Fitting an antibody Fv to a helical surface of RapZ

A protein surface that mixes hydrocarbon with charge poses an awkward problem: a binder has to cover the nonpolar side chains without stripping water from polar groups it cannot satisfy. Our site, on the RNase adapter protein RapZ from Klosneuvirinae, is such a surface, with isoleucines and leucines lying among lysines and serines on helices and neighboring loops. None of these binders has been made or assayed, so structures and binding effects alike are predictions.

The target sequence is: MDNNYILNIERELTILTWGKSSRKFKPNESQKNFSVGMISILDYGLNLKKINGKNHELQNLIMSDKSFIQTIKSIVLEIEKNNYNTISICCDQGRHRSVAVAEIIKKIYYPQTNIKHLDL

The starting Fv is: VH: EVQLQQSGVELVRAGSSVKMSCKASGYTLTMYIMNWVKQRPGQGLEWIGYNRLGVGDIAYNEKFKGKTTLTVDKSSSTAYMQLRSLTSEDSAVYFCAREDIFSIQHDPDYWGQGTTLTVSS VL: DIQMTQIPSSLSASLGDRVSISCRASQDIFNSLNWYQQKPDGTIKLLIYFTKQPASGVPSRFSGSGSGTDYSLTISNLEQEDIATYFCQQDYSNSWTFGGGTKLEIK

Predicted complex (target, then binder):
């Protein structure tokens, strides 16, 4: 499949982040849920109890992790392919990986994004 | 058609500092990494470090920590590399290289034309 | 650091020939191997990324192959414009390392 989608940088995207430990299903208003819980951050050497996914050092490590980079690009491609305006992103606890990925997507691709961290 | 424009030839005295520039236009900074590479005459390529533009993530080759400072001016889309305490070992051509990491469009990677630094005693 | 060993250091060939350049990494780099061309005027451009993917505008006579620690660039049907020095580079780690280069001459 040819990946020639043009990024809509002005997209008014809503991202809801959540944790599988806190709820069973994606938020109802989410058009598509993306899981990032399969990618480990334990090797990053951070005290995860002291931080959450808004932490800039965690975000920088995620932006240097090839598995996260590919996942983030895949999410953005799917948003453009399907013209989503409301998505959700989950990980196990909804505190680190999903939060960081949502913040990175806003920072890099969609500055008009409204983010709601449901389980932070 | 997008080219990285590097600052011109630099002739400087040993012990001083130099600051080189690498400018590109027409793109969103946050999707790219700027790498810097050294090439001494008749020798290969040596990676200096990177600056993830617009988001403040900077990393250095251990050999260049303390020698090198990487910065960016977001308003002018210009990346900078400063070398300090110059010696003859710093005489080289220095390249900037933009790495397309996060773009979902097909964007070519670009290298600047190089800045030739000559350090005189 | 991941050591990149590139052979040969120089190569002399005729127009129309097929040549290959070898690059070995000191550890598995999982196909994160790129090839660059440096023209005599000093300009550098990406030829091949991720072992075998051609960069934009690169002629099909340039091809890459390999896996694990062993990689190669093949140039078929050599043309005058292919006079250059070629470098392999790993980006598996965030600390790039390059091979020593191969200077290609047309006799």
């Amino acid at each position: 499949m040819d990946n020639n989608y043009i990024l809509n940088i002005e997209r008014e995207l809503t991202i809801l982040t959540w944790g599988k430990s806190s709820r069973k299903f994606k938020p109802n208003e989410s058009q598509k849920n993306f899981s990032v819980g399969m990618i480990s951050i334990l090797d990053y050497g951070l005290n995860l109890k002291k931080i959450n996914g808004k932490n800039h050092e965690l975000q920088n490590l995620i932006m240097s992790d090839k598995s996260f980079i590919q996942t983030i690009k895949s999410i953005v491609l799917e948003i453009e392919k399907n013209n989503y305006n409301t998505i959700s992103i989950c990980c196990d606890q909804g505190r680190h990986r999903s939060v960081a990925v949502a913040e990175i997507i806003k920072k890099i691709y969609y500055p008009q994004t409204n983010i709601k961290h449901l389980d932070l | 058609e997008v080219q990285l424009q590097q600052s011109g030839v630099e002739l400087v005295r040993a012990g001083s500092s130099v600051k080189m520039s690498c400018k590109a236009s027409g793109y969103t900074l946050t999707m790219y990494i700027m790498n810097w590479v050294k090439q001494r005459p008749g020798q290969g390529l040596e990676w200096i470090g990177y600056n993830r533009l617009g988001v403040g993530d900077i990393a250095y080759n251990e050999k260049f920590k303390g020698k090198t400072t990487l910065t960016v001016d977001k308003s002018s889309s210009t990346a900078y590399m400063q070398l300090r305490s110059l010696t003859s070992e710093d005489s080289a051509v220095y390249f900037c290289a933009r790495e397309d990491i996060f773009s979902i469009q097909h964007d070519p990677d670009y290298w600047g034309q190089g800045t030739t630094l000559t350090v005189s005693s | 650091d991941i050591q990149m060993t590139q052979i040969p250091s120089s190569l002399s060939a005729s127009l129309g020939d097929r040549v290959s350049i070898s690059c070995r990494a000191s550890q598995d780099i999982f196909n994160s191997l790129n090839w660059y061309q440096q023209k005599p005027d000093g300009t550098i451009k990406l030829l091949i990324y991720f072992t075998k993917q051609p960069a934009s505008g690169v002629p099909s006579r340039f091809s890459g192959s390999g896996s694990g620690t062993d990689y190669s660039l093949t140039i078929s049907n050599l043309e005058q414009e292919d006079i250059a020095t070629y470098f392999c580079q790993q980006d598996y780690s965030n600390s790039w390392t390059f091979g020593g280069g191969t200077k290609l001459e047309i006799k």

Numbering runs sequentially along each chain and follows no antibody convention. At the outset, CDR-H3 supplies most of the interface. Heavy F102 lies against target M63, I69, I108 and Y109, heavy I104 against target L7, V76 and L77, and heavy Q105 against target I6. Backbone hydrogen bonds link heavy I101 to target K73, heavy F102 to target Y109, and light D91 to target K66. Each mutant is built on, and compared with, the parent sequence, meaning the best design up to that point.

Heavy I104W, in CDR-H3, is predicted to impair binding. The isoleucine meets the aliphatic patch of target L7, V76 and L77, whereas the tryptophan mutant cannot be placed with confidence. An indole is amply hydrophobic, but it may be the wrong shape for this patch.

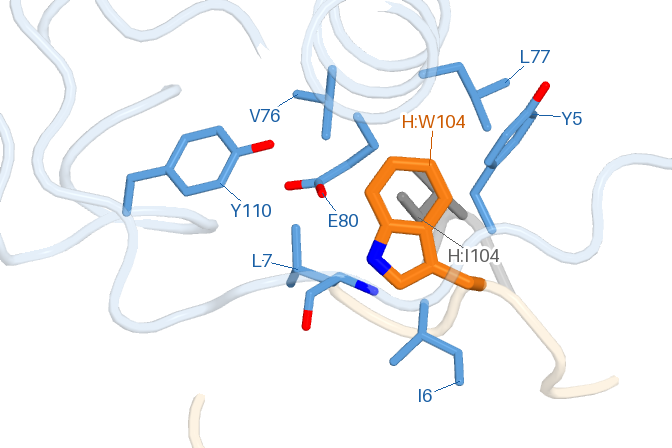
Heavy I104W is laid onto the parent pose near target L7, V76 and L77, with the old side chain gray, the new one orange and target residues blue. In every panel, a dashed line is a polar contact in that particular model; a bond that most other predictions lack is treated as absent in the text.

Heavy F102M, in the same loop, also ranks worse than the parent sequence. The phenyl ring bridges target M63 and I69 on one side and target I108 and Y109 on the other, and with methionine no dependable pose emerges. A flexible chain probably covers that surface less well than a flat, rigid ring.

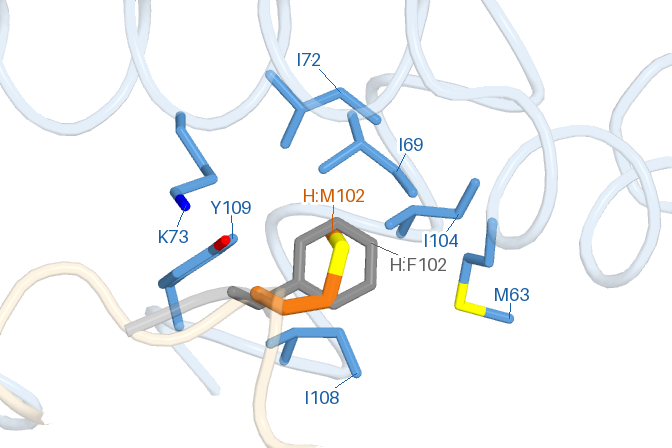
Heavy F102M is shown among target M63, I69, I108 and Y109.

In CDR-H2, heavy Y50W underperforms in silico. The tyrosine has no persistent contact with the target here, and the mutant's placement is uncertain, so the contacts do not explain the loss.

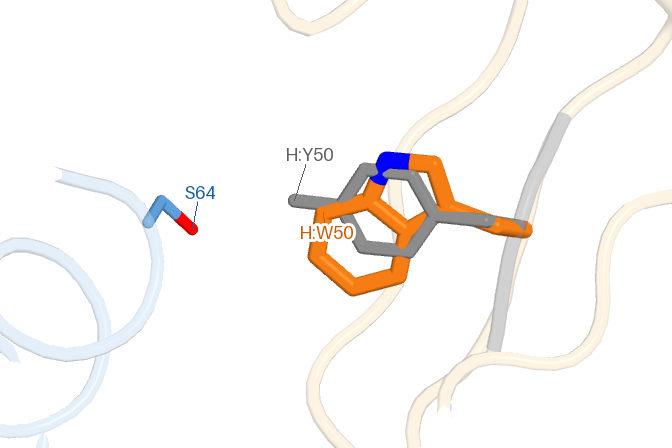
Heavy Y50W is overlaid on the parent pose beside target S64.

Heavy D57K, a charge reversal in CDR-H2, ranks lower. The aspartate has no steady partner on the target, and the lysine mutant yields no trustworthy complex. Added positive charge could be unwelcome near a site bearing lysines, though no contact demonstrates this.

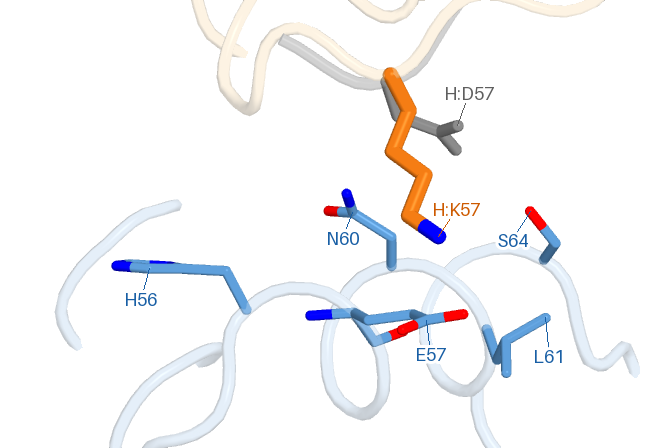
Heavy D57K is laid onto the parent pose near target N60, L61 and S64.

The pair heavy M31L + light D91Q, in CDR-H1 and CDR-L3, is predicted to impair binding. In the parent sequence, heavy M31 only grazes target I108, while light D91 makes its backbone hydrogen bond to target K66. Removing a negative charge near that lysine might cost something, but the mutant's geometry is unresolved and either replacement could be responsible.

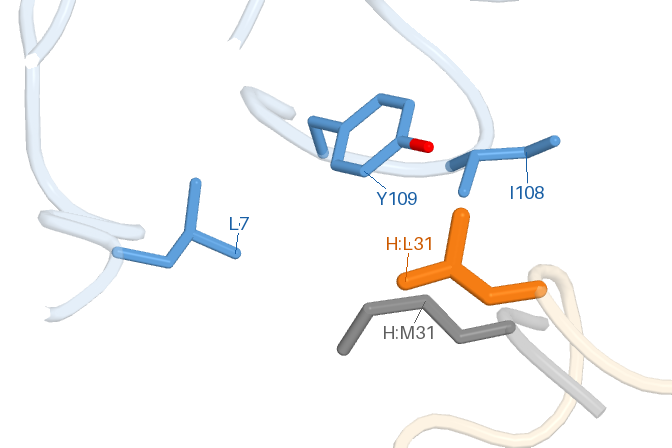
Heavy M31L is superposed on the parent pose with target L7, I108 and Y109.

Back in CDR-H3, heavy F102I ranks worse. The ring's contacts with target M63, I69, I108 and Y109 give way to a complex too uncertain to interpret. Taken with the methionine result, this suggests that hydrophobicity alone is insufficient and that the ring's size or flatness matters.

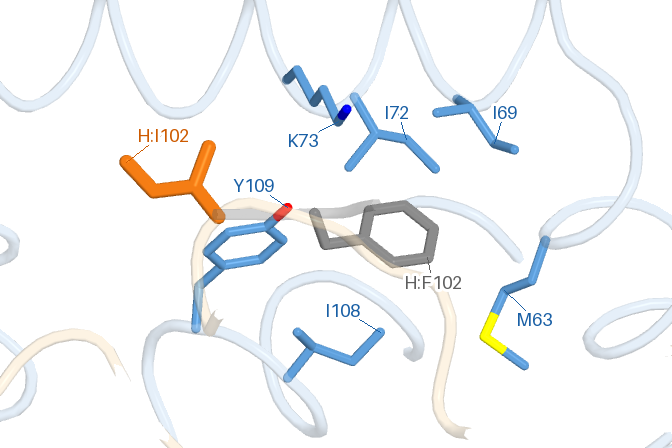
Heavy F102I appears with target M63, I69, K73, I108 and Y109.

Heavy R52T, in CDR-H2, underperforms the parent sequence in silico. The arginine just brushes target M63 and S64, and the threonine mutant finds no convincing pose. A short side chain may fail to reach the helix, although such light contacts are thin evidence.

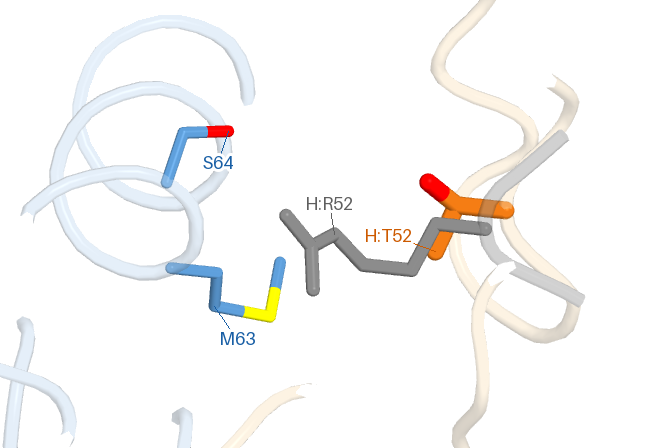
Heavy R52T is overlaid on the parent pose next to target M63 and S64.

Heavy V55I + heavy D57E, both in CDR-H2, ranks better. Where the valine skims target N60 and M63, the isoleucine rests properly against target N60. The glutamate just reaches target S64, whereas the aspartate had no lasting contact. Each replacement adds a carbon while keeping its chemical character, so extra reach is a plausible explanation, but the credit cannot be divided. This mutant becomes the parent sequence.

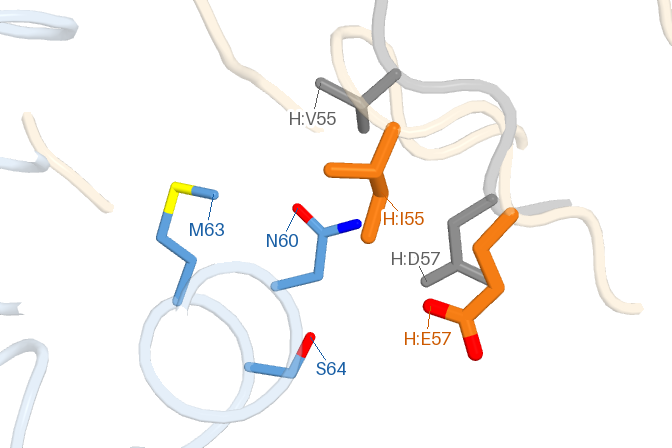
Heavy V55I + heavy D57E is shown with target N60, M63 and S64, the old binder laid onto the new pose.

Heavy F102I + light D91E, changing CDR-H3 and CDR-L3, ranks far lower than this new parent sequence. The ring that spans target M63, I69, I108 and Y109 is removed, and the residue bonded to target K66 is lengthened. No reliable pose results. Heavy F102I was already unfavorable alone, which makes it a likely contributor, while the glutamate's share is unknown.

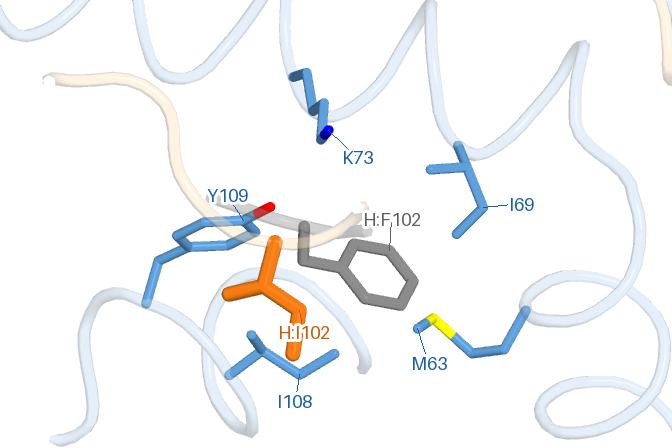
The heavy F102I replacement is drawn against target M63, I69, I108 and Y109.

Within CDR-H3, heavy F102L + heavy D107R is predicted to impair binding severely. Leucine is another nonaromatic substitute for the ring lying on target I69 and I108, and again the complex is poorly defined. Heavy D107 has no regular target contact, but reversing its charge could disturb the loop, so the loss cannot be assigned to leucine alone.

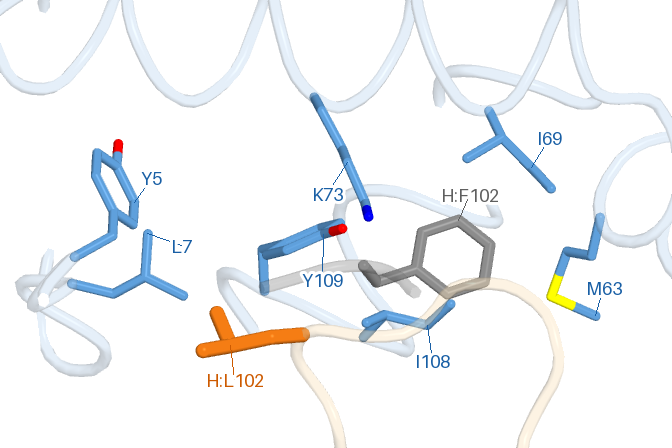
Heavy F102L is shown with target M63, I69, K73, I108 and Y109.

Heavy T30Y + heavy D107F, placing aromatics in CDR-H1 and CDR-H3, ranks much worse. The threonine makes only glancing contact with target K107 and I108, the aspartate makes none that persists, and neither new ring can be located reliably. The contacts leave a loss this large unexplained.

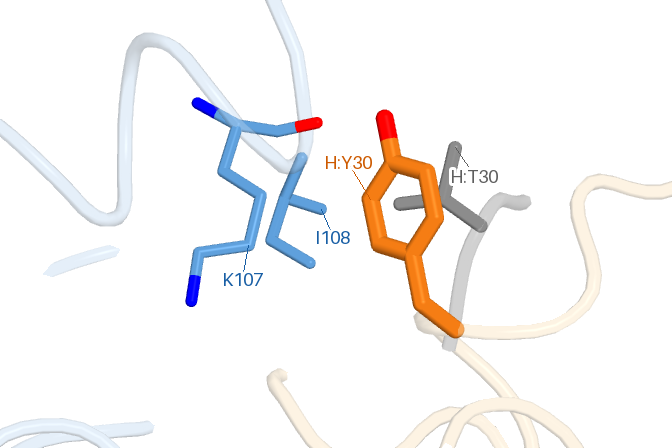
Heavy T30Y is laid onto the parent pose beside target K107 and I108.

Heavy I55N + heavy I104V, in CDR-H2 and CDR-H3, underperforms by a wide margin in silico. Both isoleucines make packing contacts in the parent sequence, heavy I55 with target N60 and heavy I104 with target L7, V76 and L77. Making one polar and shortening the other presumably sacrifices nonpolar contact, though the mutant has no credible pose to show which matters more.

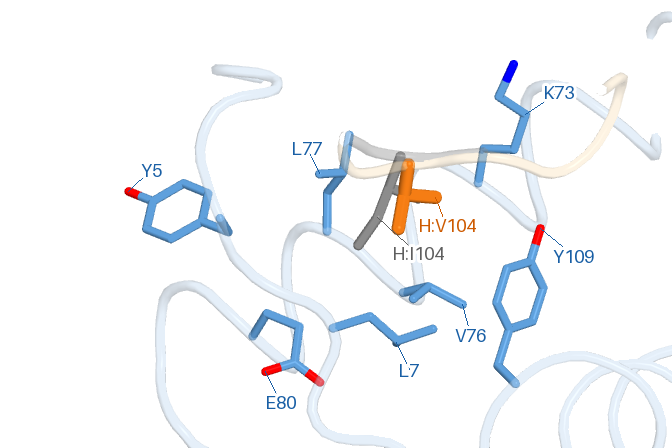
Heavy I104V is drawn near target L7, V76, L77 and Y109.

Heavy R52W + light K52S, in CDR-H2 and CDR-L2, is predicted to improve binding greatly. In the parent sequence, heavy R52 by now leans on target S64, and the tryptophan extends that contact to target K66 and I69. Light S52 lightly touches target N3, where the lysine had no steady partner.

The whole pose also shifts. Heavy Y50 and I101 come to lie against target K66, and heavy E99 forms a salt bridge with it. In exchange, packing is lost between heavy M31 and target M63, heavy I55 and target N60, and heavy F102 and target Y109. The new arrangement suits a lysine well, with rings beside its side chain and a carboxylate to meet its charge. Shedding two positive charges may also ease the approach. The tryptophan is the more conspicuous change, but neither replacement is examined alone, and both pass into the parent sequence.

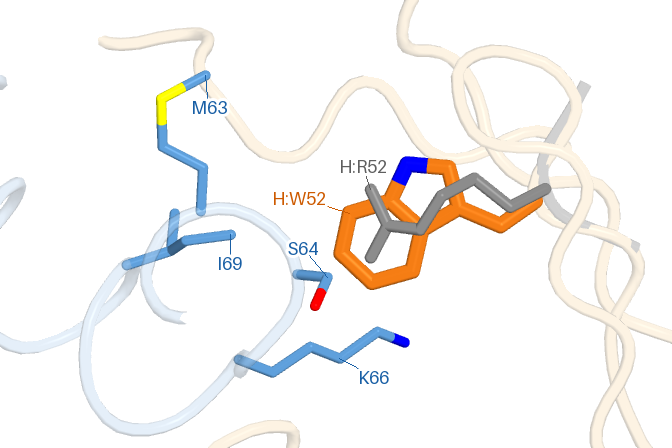
Heavy R52W is shown with target M63, S64, K66 and I69, the old binder laid onto the new pose.

Light S32I + light D91E, in CDR-L1 and CDR-L3, ranks far worse. In the shifted pose both original residues engage target Q70, the serine by packing and the aspartate through a hydrogen bond. Enlarging both may crowd that glutamine or spoil the bond's geometry, but the mutant cannot be positioned well enough to tell.

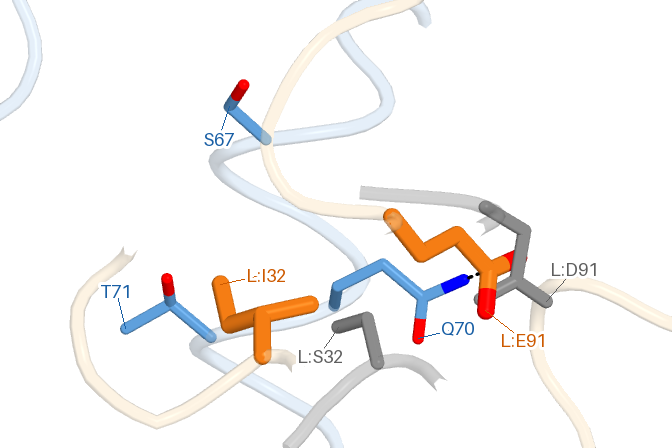
Light S32I + light D91E appears beside target S67, Q70 and T71.

Heavy I101V, in CDR-H3, outperforms the parent sequence in silico and is kept. Valine retains the packing against target I69 and the backbone hydrogen bond to target K73, while giving up the contact with target K66. A lost contact does not itself explain a gain. Possibly the smaller side chain leaves that lysine more room among its other partners.

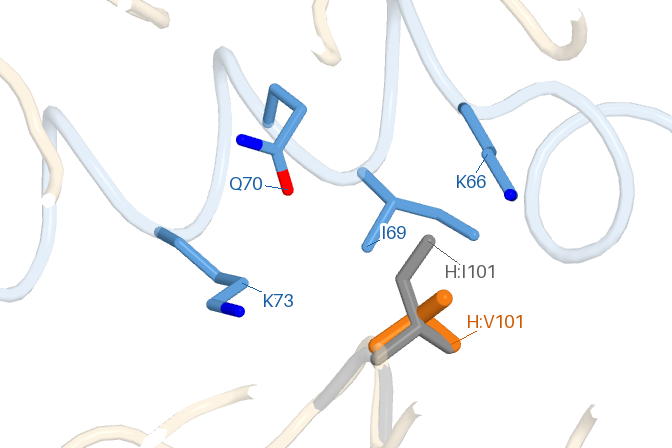
Heavy I101V is shown with target K66, I69, Q70 and K73.

The best design overall carries heavy R52W + heavy V55I + heavy D57E + heavy I101V + light K52S. It ranks far higher than the starting Fv, although its interface is predicted with only moderate confidence.

Its sequence is: VH: EVQLQQSGVELVRAGSSVKMSCKASGYTLTMYIMNWVKQRPGQGLEWIGYNWLGIGEIAYNEKFKGKTTLTVDKSSSTAYMQLRSLTSEDSAVYFCAREDVFSIQHDPDYWGQGTTLTVSS VL: DIQMTQIPSSLSASLGDRVSISCRASQDIFNSLNWYQQKPDGTIKLLIYFTSQPASGVPSRFSGSGSGTDYSLTISNLEQEDIATYFCQQDYSNSWTFGGGTKLEIK

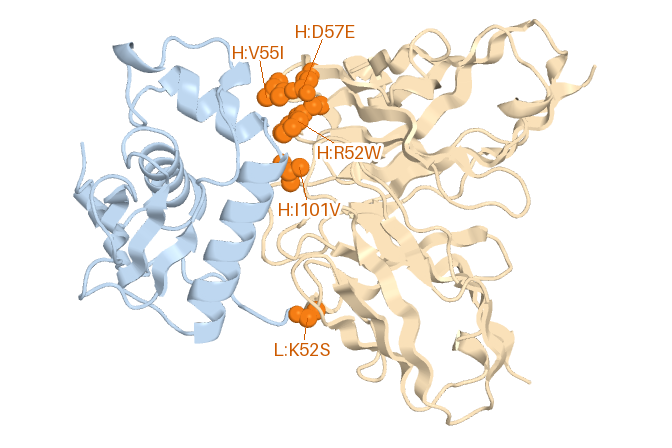
The whole final complex is shown with the target pale blue, the binder pale orange and the side chains that differ from the start as orange spheres.

For this target, the predictions favor a CDR-H3 with closely fitted hydrophobic side chains: phenylalanine at heavy 102 against target I69 and I108, isoleucine at heavy 104 against target K73, V76, L77 and Y109, and a compact valine at heavy 101. The loop's backbone adds hydrogen bonds to target N3, K73 and Y109. Beside it, they favor a broad aromatic at heavy 52 and a carboxylate at heavy 99, both engaging target K66. The tryptophan is supported only together with serine at light 52, just as isoleucine at heavy 55 is supported only together with glutamate at heavy 57.

The light chain completes the modelled interface, with a small serine at light 32 and an aspartate at light 91 meeting target Q70. Light F30 covers target M38, light F50 lies along target Q70, K73 and L77, and light Y92 and N94 hydrogen bond along target S64 to S67, though these four positions were never varied.

The predictions argue against aliphatic substitutes at heavy 102, tryptophan at heavy 104 or 50, threonine at heavy 52 and lysine at heavy 57. On the weaker evidence of paired replacements, they also discourage shortening heavy I104, making heavy 55 polar, replacing heavy D107, or adding bulk around target Q70.